A leucine set in a proline-rich loop is the most distinctive residue of this site. It belongs to a small, acidic target, a halobacterial output domain-containing protein from Haloferax, and the binder is an antibody Fv.

Target: MPAEKVPLSIAVVEAVADAQRLDPLNLPAPLTDAVDPDALDALFRNGTGHVSFDYCGNKVTAGADGSVEVTPLKEV

Starting Fv: VH: QVQLQQSGAELVRPGTSVKMSCKAAGYTSTSLNLGWIKQRPGHGLEWIGDIYIRTGGTNYNEKFKVKATLTADTSSVTAYMQLSSLTSEDSAIYYCTRSYVIGLLYWGQGTLVTVSA VL: DIVMTQSPSSLAMSVGQKVTLSCKSSQSLLHFQFGKQALAWYQQKPGQSPKMLVYFDFKRYSGVPDRFIGSGSGTDFTLTISSVQAEDLADYFCQQGYKRLFTFGAGTKLELK

In silico complex, binder last:
Amino acid sequence: MPAEKVPLSIAVVEAVADAQRLDPLNLPAPLTDAVDPDALDALFRNGTGHVSFDYCGNKVTAGADGSVEVTPLKEV
Amino acid sequence: QVQLQQSGAELVRPGTSVKMSCKAAGYTSTSLNLGWIKQRPGHGLEWIGDIYIRTGGTNYNEKFKVKATLTADTSSVTAYMQLSSLTSEDSAIYYCTRSYVIGLLYWGQGTLVTVSA
Amino acid sequence: DIVMTQSPSSLAMSVGQKVTLSCKSSQSLLHFQFGKQALAWYQQKPGQSPKMLVYFDFKRYSGVPDRFIGSGSGTDFTLTISSVQAEDLADYFCQQGYKRLFTFGAGTKLELK
């Protein structure tokens, strides 16, 4: 089955919240602190590729297919 | 695509309980939040609560905290809602929703509950 | 609870006319997490489930016609249908997503003359 068709900015927030075991509403910083959410949503124009950036203590990799990978930047 | 398949209509007596289901068909991940909405003719839409399928974690509208119980089966990616101590006020269409912070992107077809003496 | 007040409760219009639906919240909906106005609009046609038209910061959901335009700030929001079509006969609901206790306006019923 194909992935859900949601804006990539929303998929990122949901994936980061899931990785931190938090409600998205309880994340410590807004996505706009890390990237322009509108630019992220429009980035791939039906193409391929991915983009990586730091958000809420994680390396986030978001793909044109709507995939999001979240990796902690630093263990404490 | 995600399709939310809800269980069929229920005709039940006052004072009883009913349990309805919502299967997230065609979705293999359990990292999803499913919500429940009550709609009565002339009464608009009311959010009942939601459940995160992977963990079974729930949030309730305080108005429905005693009335409704939300559970999930992770292996079948299915949410359940049980309504207890039914009265005529519980007669409504109950929608299952794919809940995101930004809105309720997908809605099931609804489960009609009719509470009749 | 965040109270959502919609007006008018019903409206009759001719095809091609501009329709403006009002939604007012009891508090600001500027969402900390997104930096966006946490207001959504839904269309419910007779006998059908609601469908999302507009989500945060008035973005149209995929497949929604250009004639549906969300706007607003603070506590005052509008949904504009720039040129009403026959298929727009429906109930329209606004919803705040600022708090997880999601709340809805009572709806506006759009009828065509």
């Amino acid at each position: 089955m194909p992935a859900e068709k949601v804006p990539l900015s929303i998929a990122v927030v949901e994936a980061v919240a899931d990785a931190q075991r938090l409600d998205p509403l309880n994340l410590p910083a807004p996505l706009t602190d890390a990237v322009d959410p509108d630019a992220l949503d429009a980035l791939f124009r039906n193409g391929t590729g991915h983009v990586s950036f730091d958000y809420c203590g994680n390396k986030v990799t978001a793909g044109a297919d709507g995939s999001v990978e979240v990796t902690p930047l630093k263990e404490v | 695509q995600v399709q939310l398949q809800q269980s069929g209509a229920e005709l039940v007596r006052p004072g009883t309980s009913v349990k309805m289901s919502c299967k997230a068909a065609g979705y293999t991940s359990t990292s999803l939040n499913l919500g429940w909405i009550k709609q009565r003719p002339g009464h608009g839409l009311e959010w009942i609560g939601d459940i995160y399928i992977r963990t079974g974690g729930t949030n309730y509208n305080e108005k429905f905290k005693v009335k409704a119980t939300l559970t999930a089966d992770t292996s079948s990616v299915t949410a359940y809602m049980q309504l207890s101590s039914l009265t005529s006020e519980d007669s409504a269409i109950y929608y299952c929703t794919r809940s995101y912070v930004i809105g309720l992107l997908y809605w099931g077809q609804g489960t009609l509950v009719t509470v009749s003496a | 609870d965040i109270v959502m007040t919609q007006s008018p409760s019903s409206l009759a219009m001719s095809v091609g006319q501009k329709v403006t639906l009002s939604c007012k919240s009891s508090q600001s909906l500027l969402h900390f997490q997104f930096g966006k106005q946490a207001l959504a609009w839904y269309q419910q046609k007779p006998g059908q489930s609601p469908k999302m038209l507009v989500y945060f910061d008035f973005k149209r959901y995929s497949g929604v016609p250009d004639r549906f335009i969300g706007s607003g700030s603070g506590t005052d929001f509008t949904l504009t249908i720039s040129s009403v079509q026959a298929e727009d006969l429906a109930d329209y609901f606004c919803q705040q997503g600022y708090k997880r206790l999601f709340t809805f306006g009572a709806g506006t019923k759009l009828e065509l003359k």

Nothing here is measured: the structures and their effects on binding are computed, and are at best reasonable guesses. Binder residues carry HC or LC for heavy or light chain, and all others are the target's. Numbering runs sequentially along each chain, with no antibody scheme. Each mutant is built on the template, meaning the best design so far.

The first mutant is HC I102V, in CDR-H3. The starting Fv has no reliable placement on the target, so the isoleucine has no contacts to report. The substitution is predicted to neither help nor hurt binding, and is not kept. The valine rests against target I10, but removing one carbon apparently changes little.

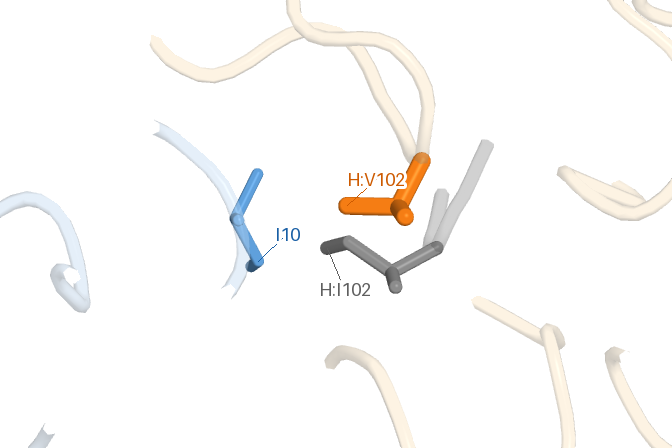
HC I102V beside target I10, with the old side chain in gray, the new one in orange and target residues in blue. These views use one predicted model apiece and draw its polar contacts as dashes; some don't hold up in repeat predictions, and the text doesn't count them.

LC H31N changes a CDR-L1 histidine whose contacts are equally undefined. Introduced into this binder, it greatly improves predicted binding, and the mutant becomes the template. The Fv now takes up a definite position, although the asparagine only grazes target L25. So slight a contact cannot explain the gain; perhaps asparagine suits the shape of the loop.

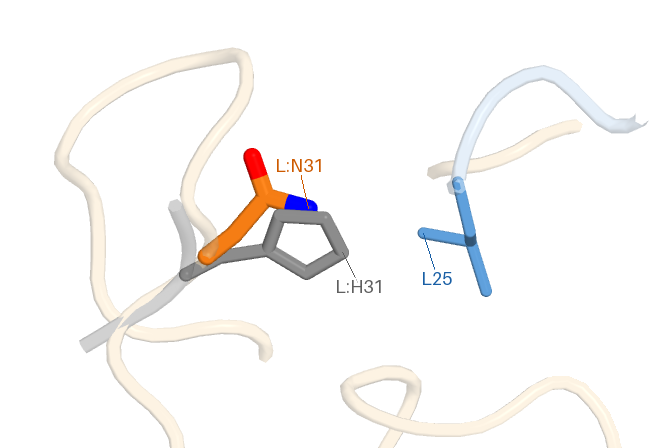
LC H31N with target L25.

LC K99S replaces a CDR-L3 lysine that just brushes target L25. It is predicted to be detrimental to binding and is dropped. Serine brushes L25 too, while HC Y100 gains contact with E4 and LC Y55 with I10, so the contacts leave the decline unexplained.

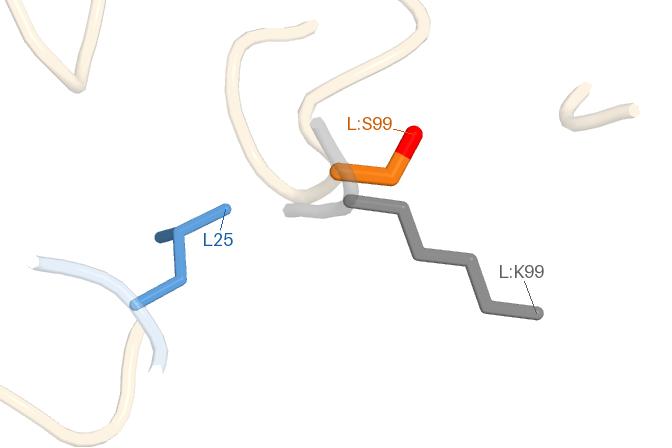
LC K99S with target L25.

LC K99R + LC R100F changes that same lysine and the neighbouring arginine, which lies against target D23 and forms a salt bridge with it. Judged against the template, the pair confers greatly diminished binding in the model. The Fv can no longer be placed with confidence. Phenylalanine cannot pair with a carboxylate, which makes the lost bridge the natural suspect, but neither substitution is tested alone.

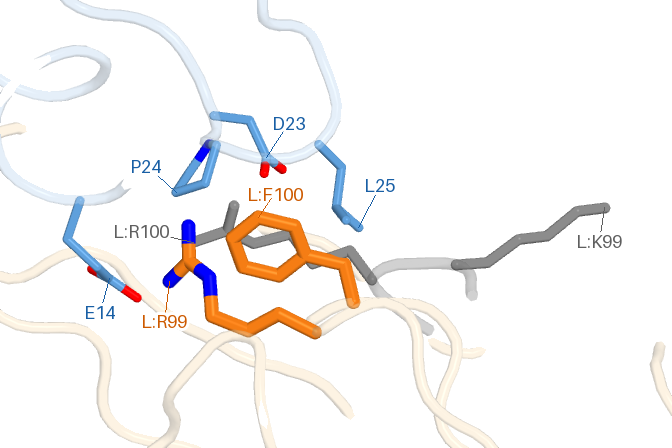
LC K99R + LC R100F with target E14, D23, P24 and L25.

LC F34L alters a CDR-L1 phenylalanine that covers S9, I10 and V13 on a target helix. Modelled binding comes out weaker than for the template. Leucine keeps only I10, which suggests that being hydrophobic is not enough and that the broad ring helps span this patch.

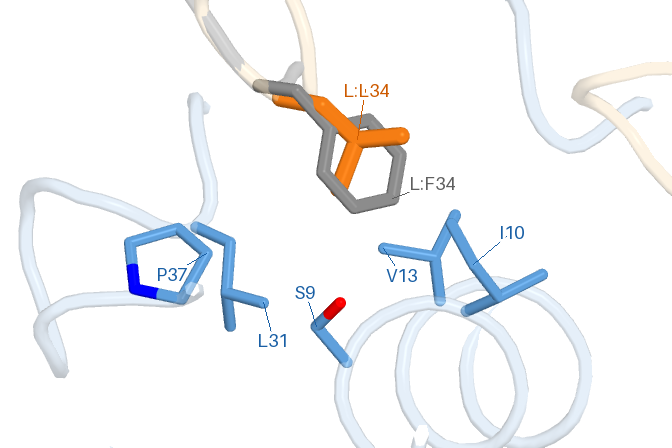
LC F34L with target S9, I10, V13, L31 and P37.

HC Y106A removes a CDR-H3 ring that leans on target E4 and hydrogen-bonds to the backbone of K5. This mutant is expected to engage the target less strongly than the template does. Alanine hardly reaches E4, and its side chain cannot hydrogen-bond, which probably loosens the hold on the target's N-terminal segment. Elsewhere, LC K59 loses its salt bridge to D41.

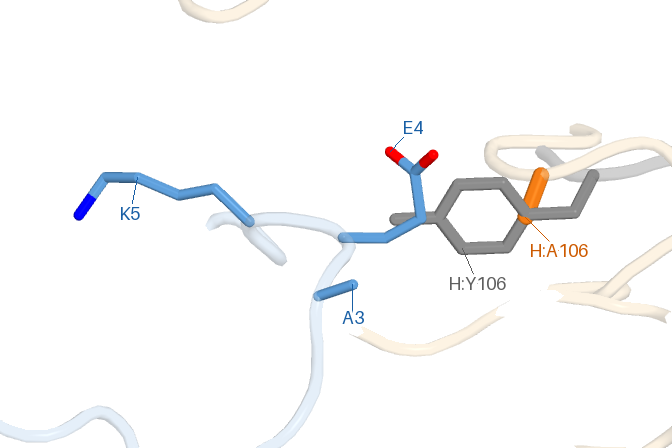
HC Y106A with target A3, E4 and K5.

LC N31S + LC F34Y changes both the asparagine that grazes target L25 and the phenylalanine over S9, I10 and V13. The pair is computed to hurt binding. Serine makes no lasting contact and tyrosine retains only V13; HC R98 gains contact with E4, while the LC K59 bridge to D41 goes. A hydroxyl may sit poorly on this largely nonpolar patch, though the serine could share the blame.

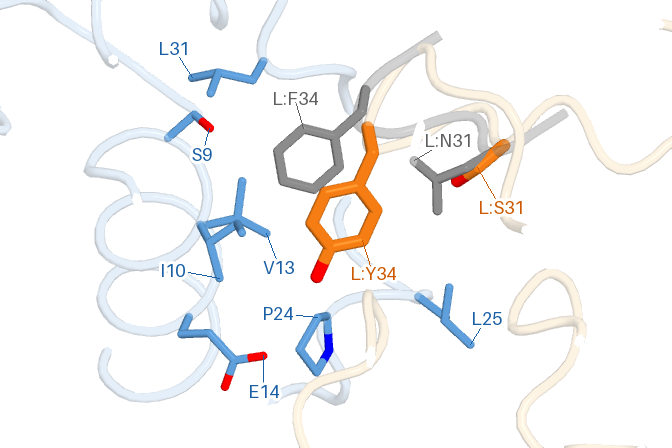
LC N31S + LC F34Y with target S9, I10, V13 and L25 among the residues drawn.

LC K59N takes the charge off a CDR-L2 lysine that bridges to target D38 and D41. In this binder it severely impairs predicted binding. Asparagine only skims D38, and LC Q33 loses its packing and backbone hydrogen bond at L25. New contacts from HC S31 to D18 and from HC Y100 to E4 do not compensate. The likely lesson is that this acidic spot needs a long, positive side chain.

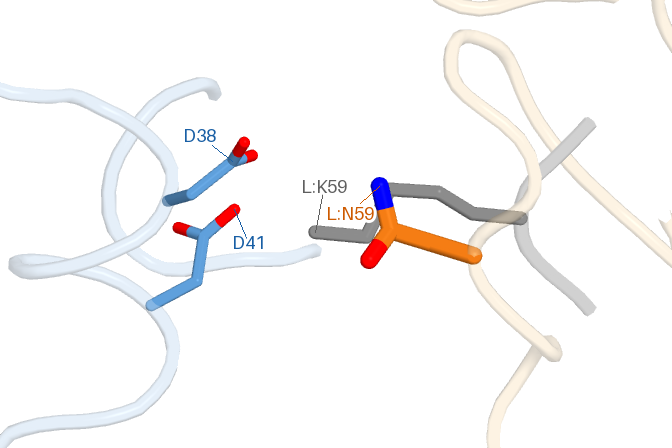
LC K59N with target D38 and D41.

HC Y27H + LC R100Q changes a CDR-H1 tyrosine that packs against and hydrogen-bonds to target E4, along with the arginine paired with D23. The combination is predicted to be highly detrimental to binding. Histidine holds no steady contact, glutamine merely brushes D23 and L25, and LC Q33 lets go of L25. Contacts with separate acidic residues fail together, so either substitution or both could be responsible.

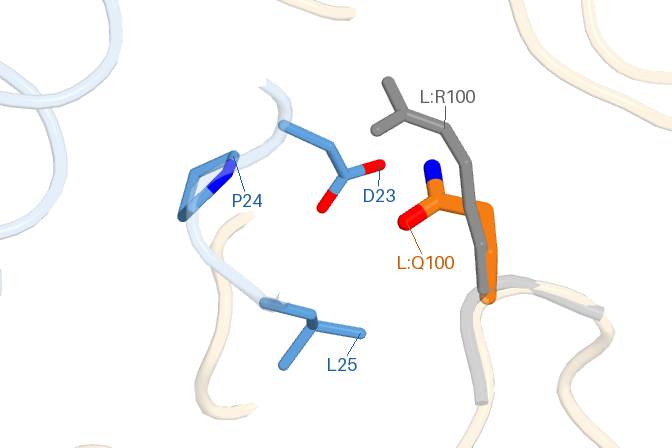
LC R100Q with target D23, P24 and L25.

HC Y52S shrinks a CDR-H2 tyrosine that lies against target D18 and hydrogen-bonds to it. Relative to the template, it confers diminished predicted binding. Serine keeps a hydroxyl but makes no stable contact, presumably because it is too short. LC Q33 also trades its hold on L25 for a hydrogen bond to target Y55, and LC K59 parts from D41.

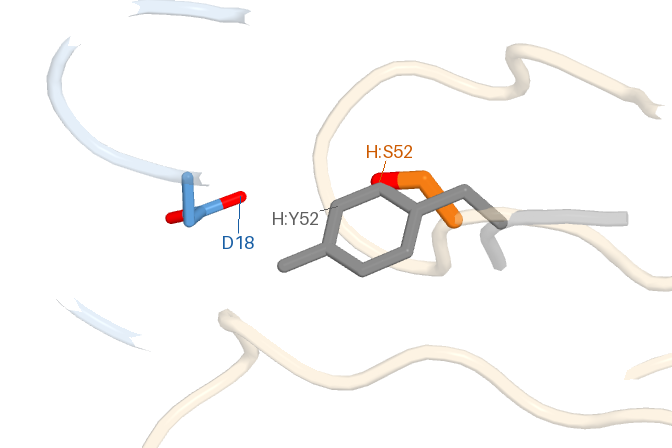
HC Y52S with target D18.

LC Y98P replaces a CDR-L3 tyrosine in marginal contact with target L25. Computed binding comes out weaker than for the template. Proline touches L25 just as lightly, and LC Q33 gains a hydrogen bond to the P24 backbone, but HC Y52 stops packing against D18 and LC K59 loses D41. Proline restricts the backbone, so the cost may come indirectly from a reshaped loop.

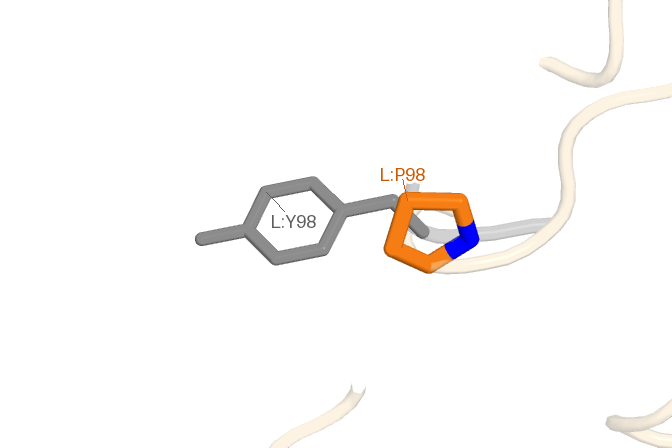
LC Y98P, with no target residue near enough to draw.

LC F32Y adds a hydroxyl to a CDR-L1 ring lying across target P28, A29 and P30. The mutant is predicted to engage the target far less strongly than the template does. Tyrosine retains only P30. Next door, LC Q33 loses its hydrogen bonds to the L25 and L27 backbone and its packing on L25, bonding to target Y55 instead. This nonpolar stretch seems to accommodate the hydroxyl poorly, and the disturbance may spread to the glutamine.

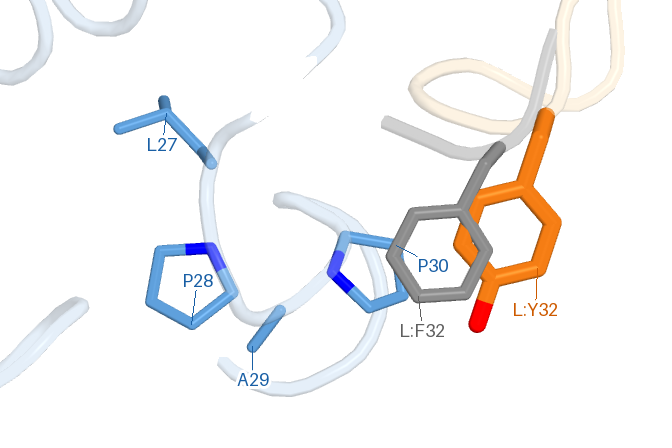
LC F32Y with target L27, P28, A29 and P30.

HC L105P swaps out a CDR-H3 leucine that rests on target V6. In the prediction it hurts binding badly, and no dependable placement remains. Beyond changing the V6 contact, proline removes a backbone NH and may distort CDR-H3 as a whole.

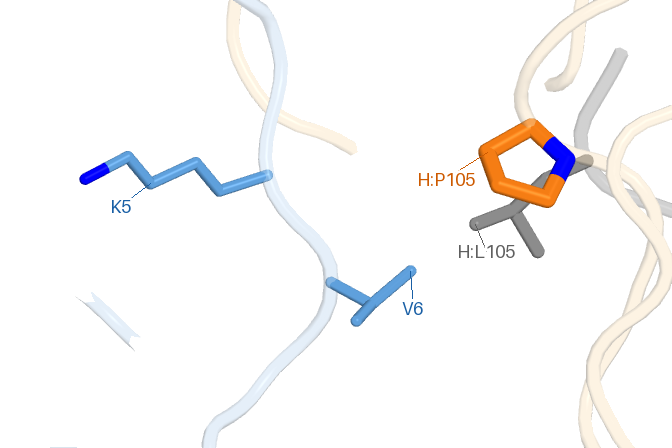
HC L105P with target K5 and V6.

HC G57R + LC F58S changes positions in CDR-H2 and CDR-L2, neither in steady contact with the target. Together they improve predicted binding, and both join LC H31N in the template. The new side chains make no steady contact either, but HC Y100 now meets E4, LC Q33 packs against L27 and LC F56 reaches I10. LC K59 loses D41, so that bridge appears dispensable. Extra positive charge may suit an acidic target, or losing the ring may let CDR-L2 settle, but neither substitution can be credited alone.

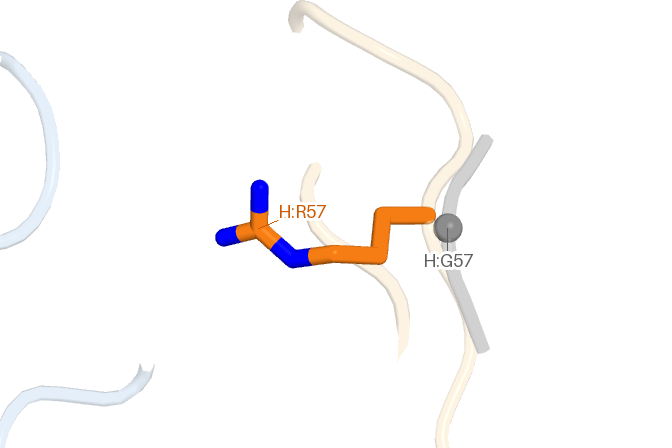
HC G57R, with no target residue near enough to draw.

HC T55Q lengthens a CDR-H2 residue that has no lasting contact with the target. It is predicted to be neutral for binding, so the template stands. Glutamine hydrogen-bonds to target D18 and LC F34 picks up L31, but HC Y52 loses its D18 contacts and HC Y27 its hydrogen bond to E4. It looks as though D18 simply changes partners, with no net gain.

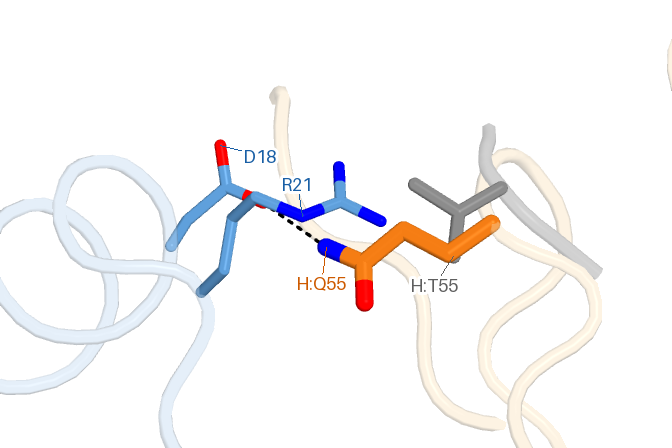
HC T55Q with target D18 and R21.

HC V101N changes a CDR-H3 valine that touches target I10 and L25 while its backbone hydrogen-bonds to E14. Judged against the template, it confers greatly diminished modelled binding. The backbone bond survives, but asparagine sits against P24 instead. LC F32 loses P28, LC F34 gains L31, and LC Q33 leaves L25 for hydrogen bonds to target T32 and Y55. The valine probably links the target's helix and loop through nonpolar contact, a job a polar amide does poorly.

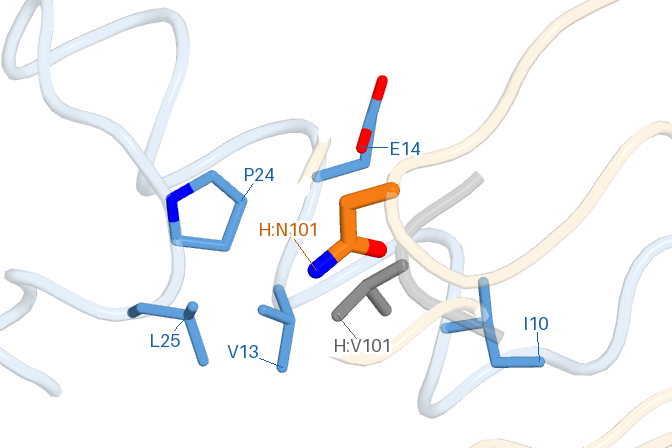
HC V101N with target I10, V13, E14, P24 and L25.

The best design overall is HC G57R + LC H31N + LC F58S. It is predicted to bind far better than the starting Fv, although confidence in its modelled interface is only moderate.

Final Fv: VH: QVQLQQSGAELVRPGTSVKMSCKAAGYTSTSLNLGWIKQRPGHGLEWIGDIYIRTGRTNYNEKFKVKATLTADTSSVTAYMQLSSLTSEDSAIYYCTRSYVIGLLYWGQGTLVTVSA VL: DIVMTQSPSSLAMSVGQKVTLSCKSSQSLLNFQFGKQALAWYQQKPGQSPKMLVYFDSKRYSGVPDRFIGSGSGTDFTLTISSVQAEDLADYFCQQGYKRLFTFGAGTKLELK

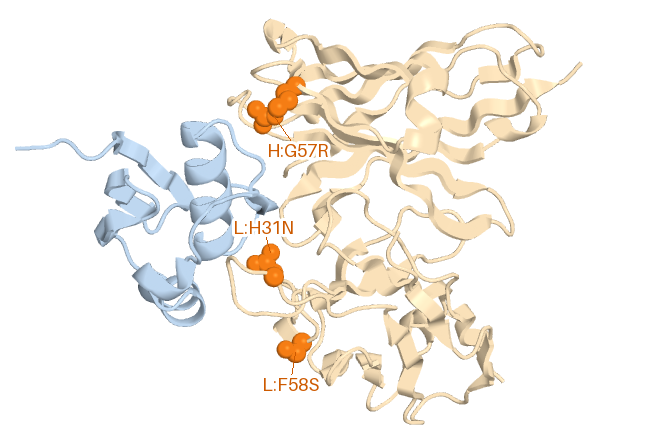
The final complex, with the target in pale blue, the binder in pale orange and the side chains that differ from the start as orange spheres.

For this target, the predictions favor a nonpolar centre: HC V101 on I10 and L25, LC F34 on the helix around I10 and V13, and LC F32 across P28 to P30. Keep both rings as phenylalanine. Between them, LC Q33 hydrogen-bonds to the backbone of the target's proline-rich loop, though it is never substituted itself.

Around that centre, they favor long positive side chains facing the aspartates, notably LC K59 at D38 and, on the evidence of double mutants only, LC R100 at D23. Tyrosines supply both reach and hydrogen bonds, with HC Y52 at D18, HC Y106 at E4 and K5, and probably HC Y27 at E4. LC N31 and the pair HC R57 and LC S58 are worth keeping despite making little or no direct contact. Avoid polar groups in the nonpolar centre, smaller replacements for the contacting rings, loss of the positive charges, and proline at HC 105 or LC 98.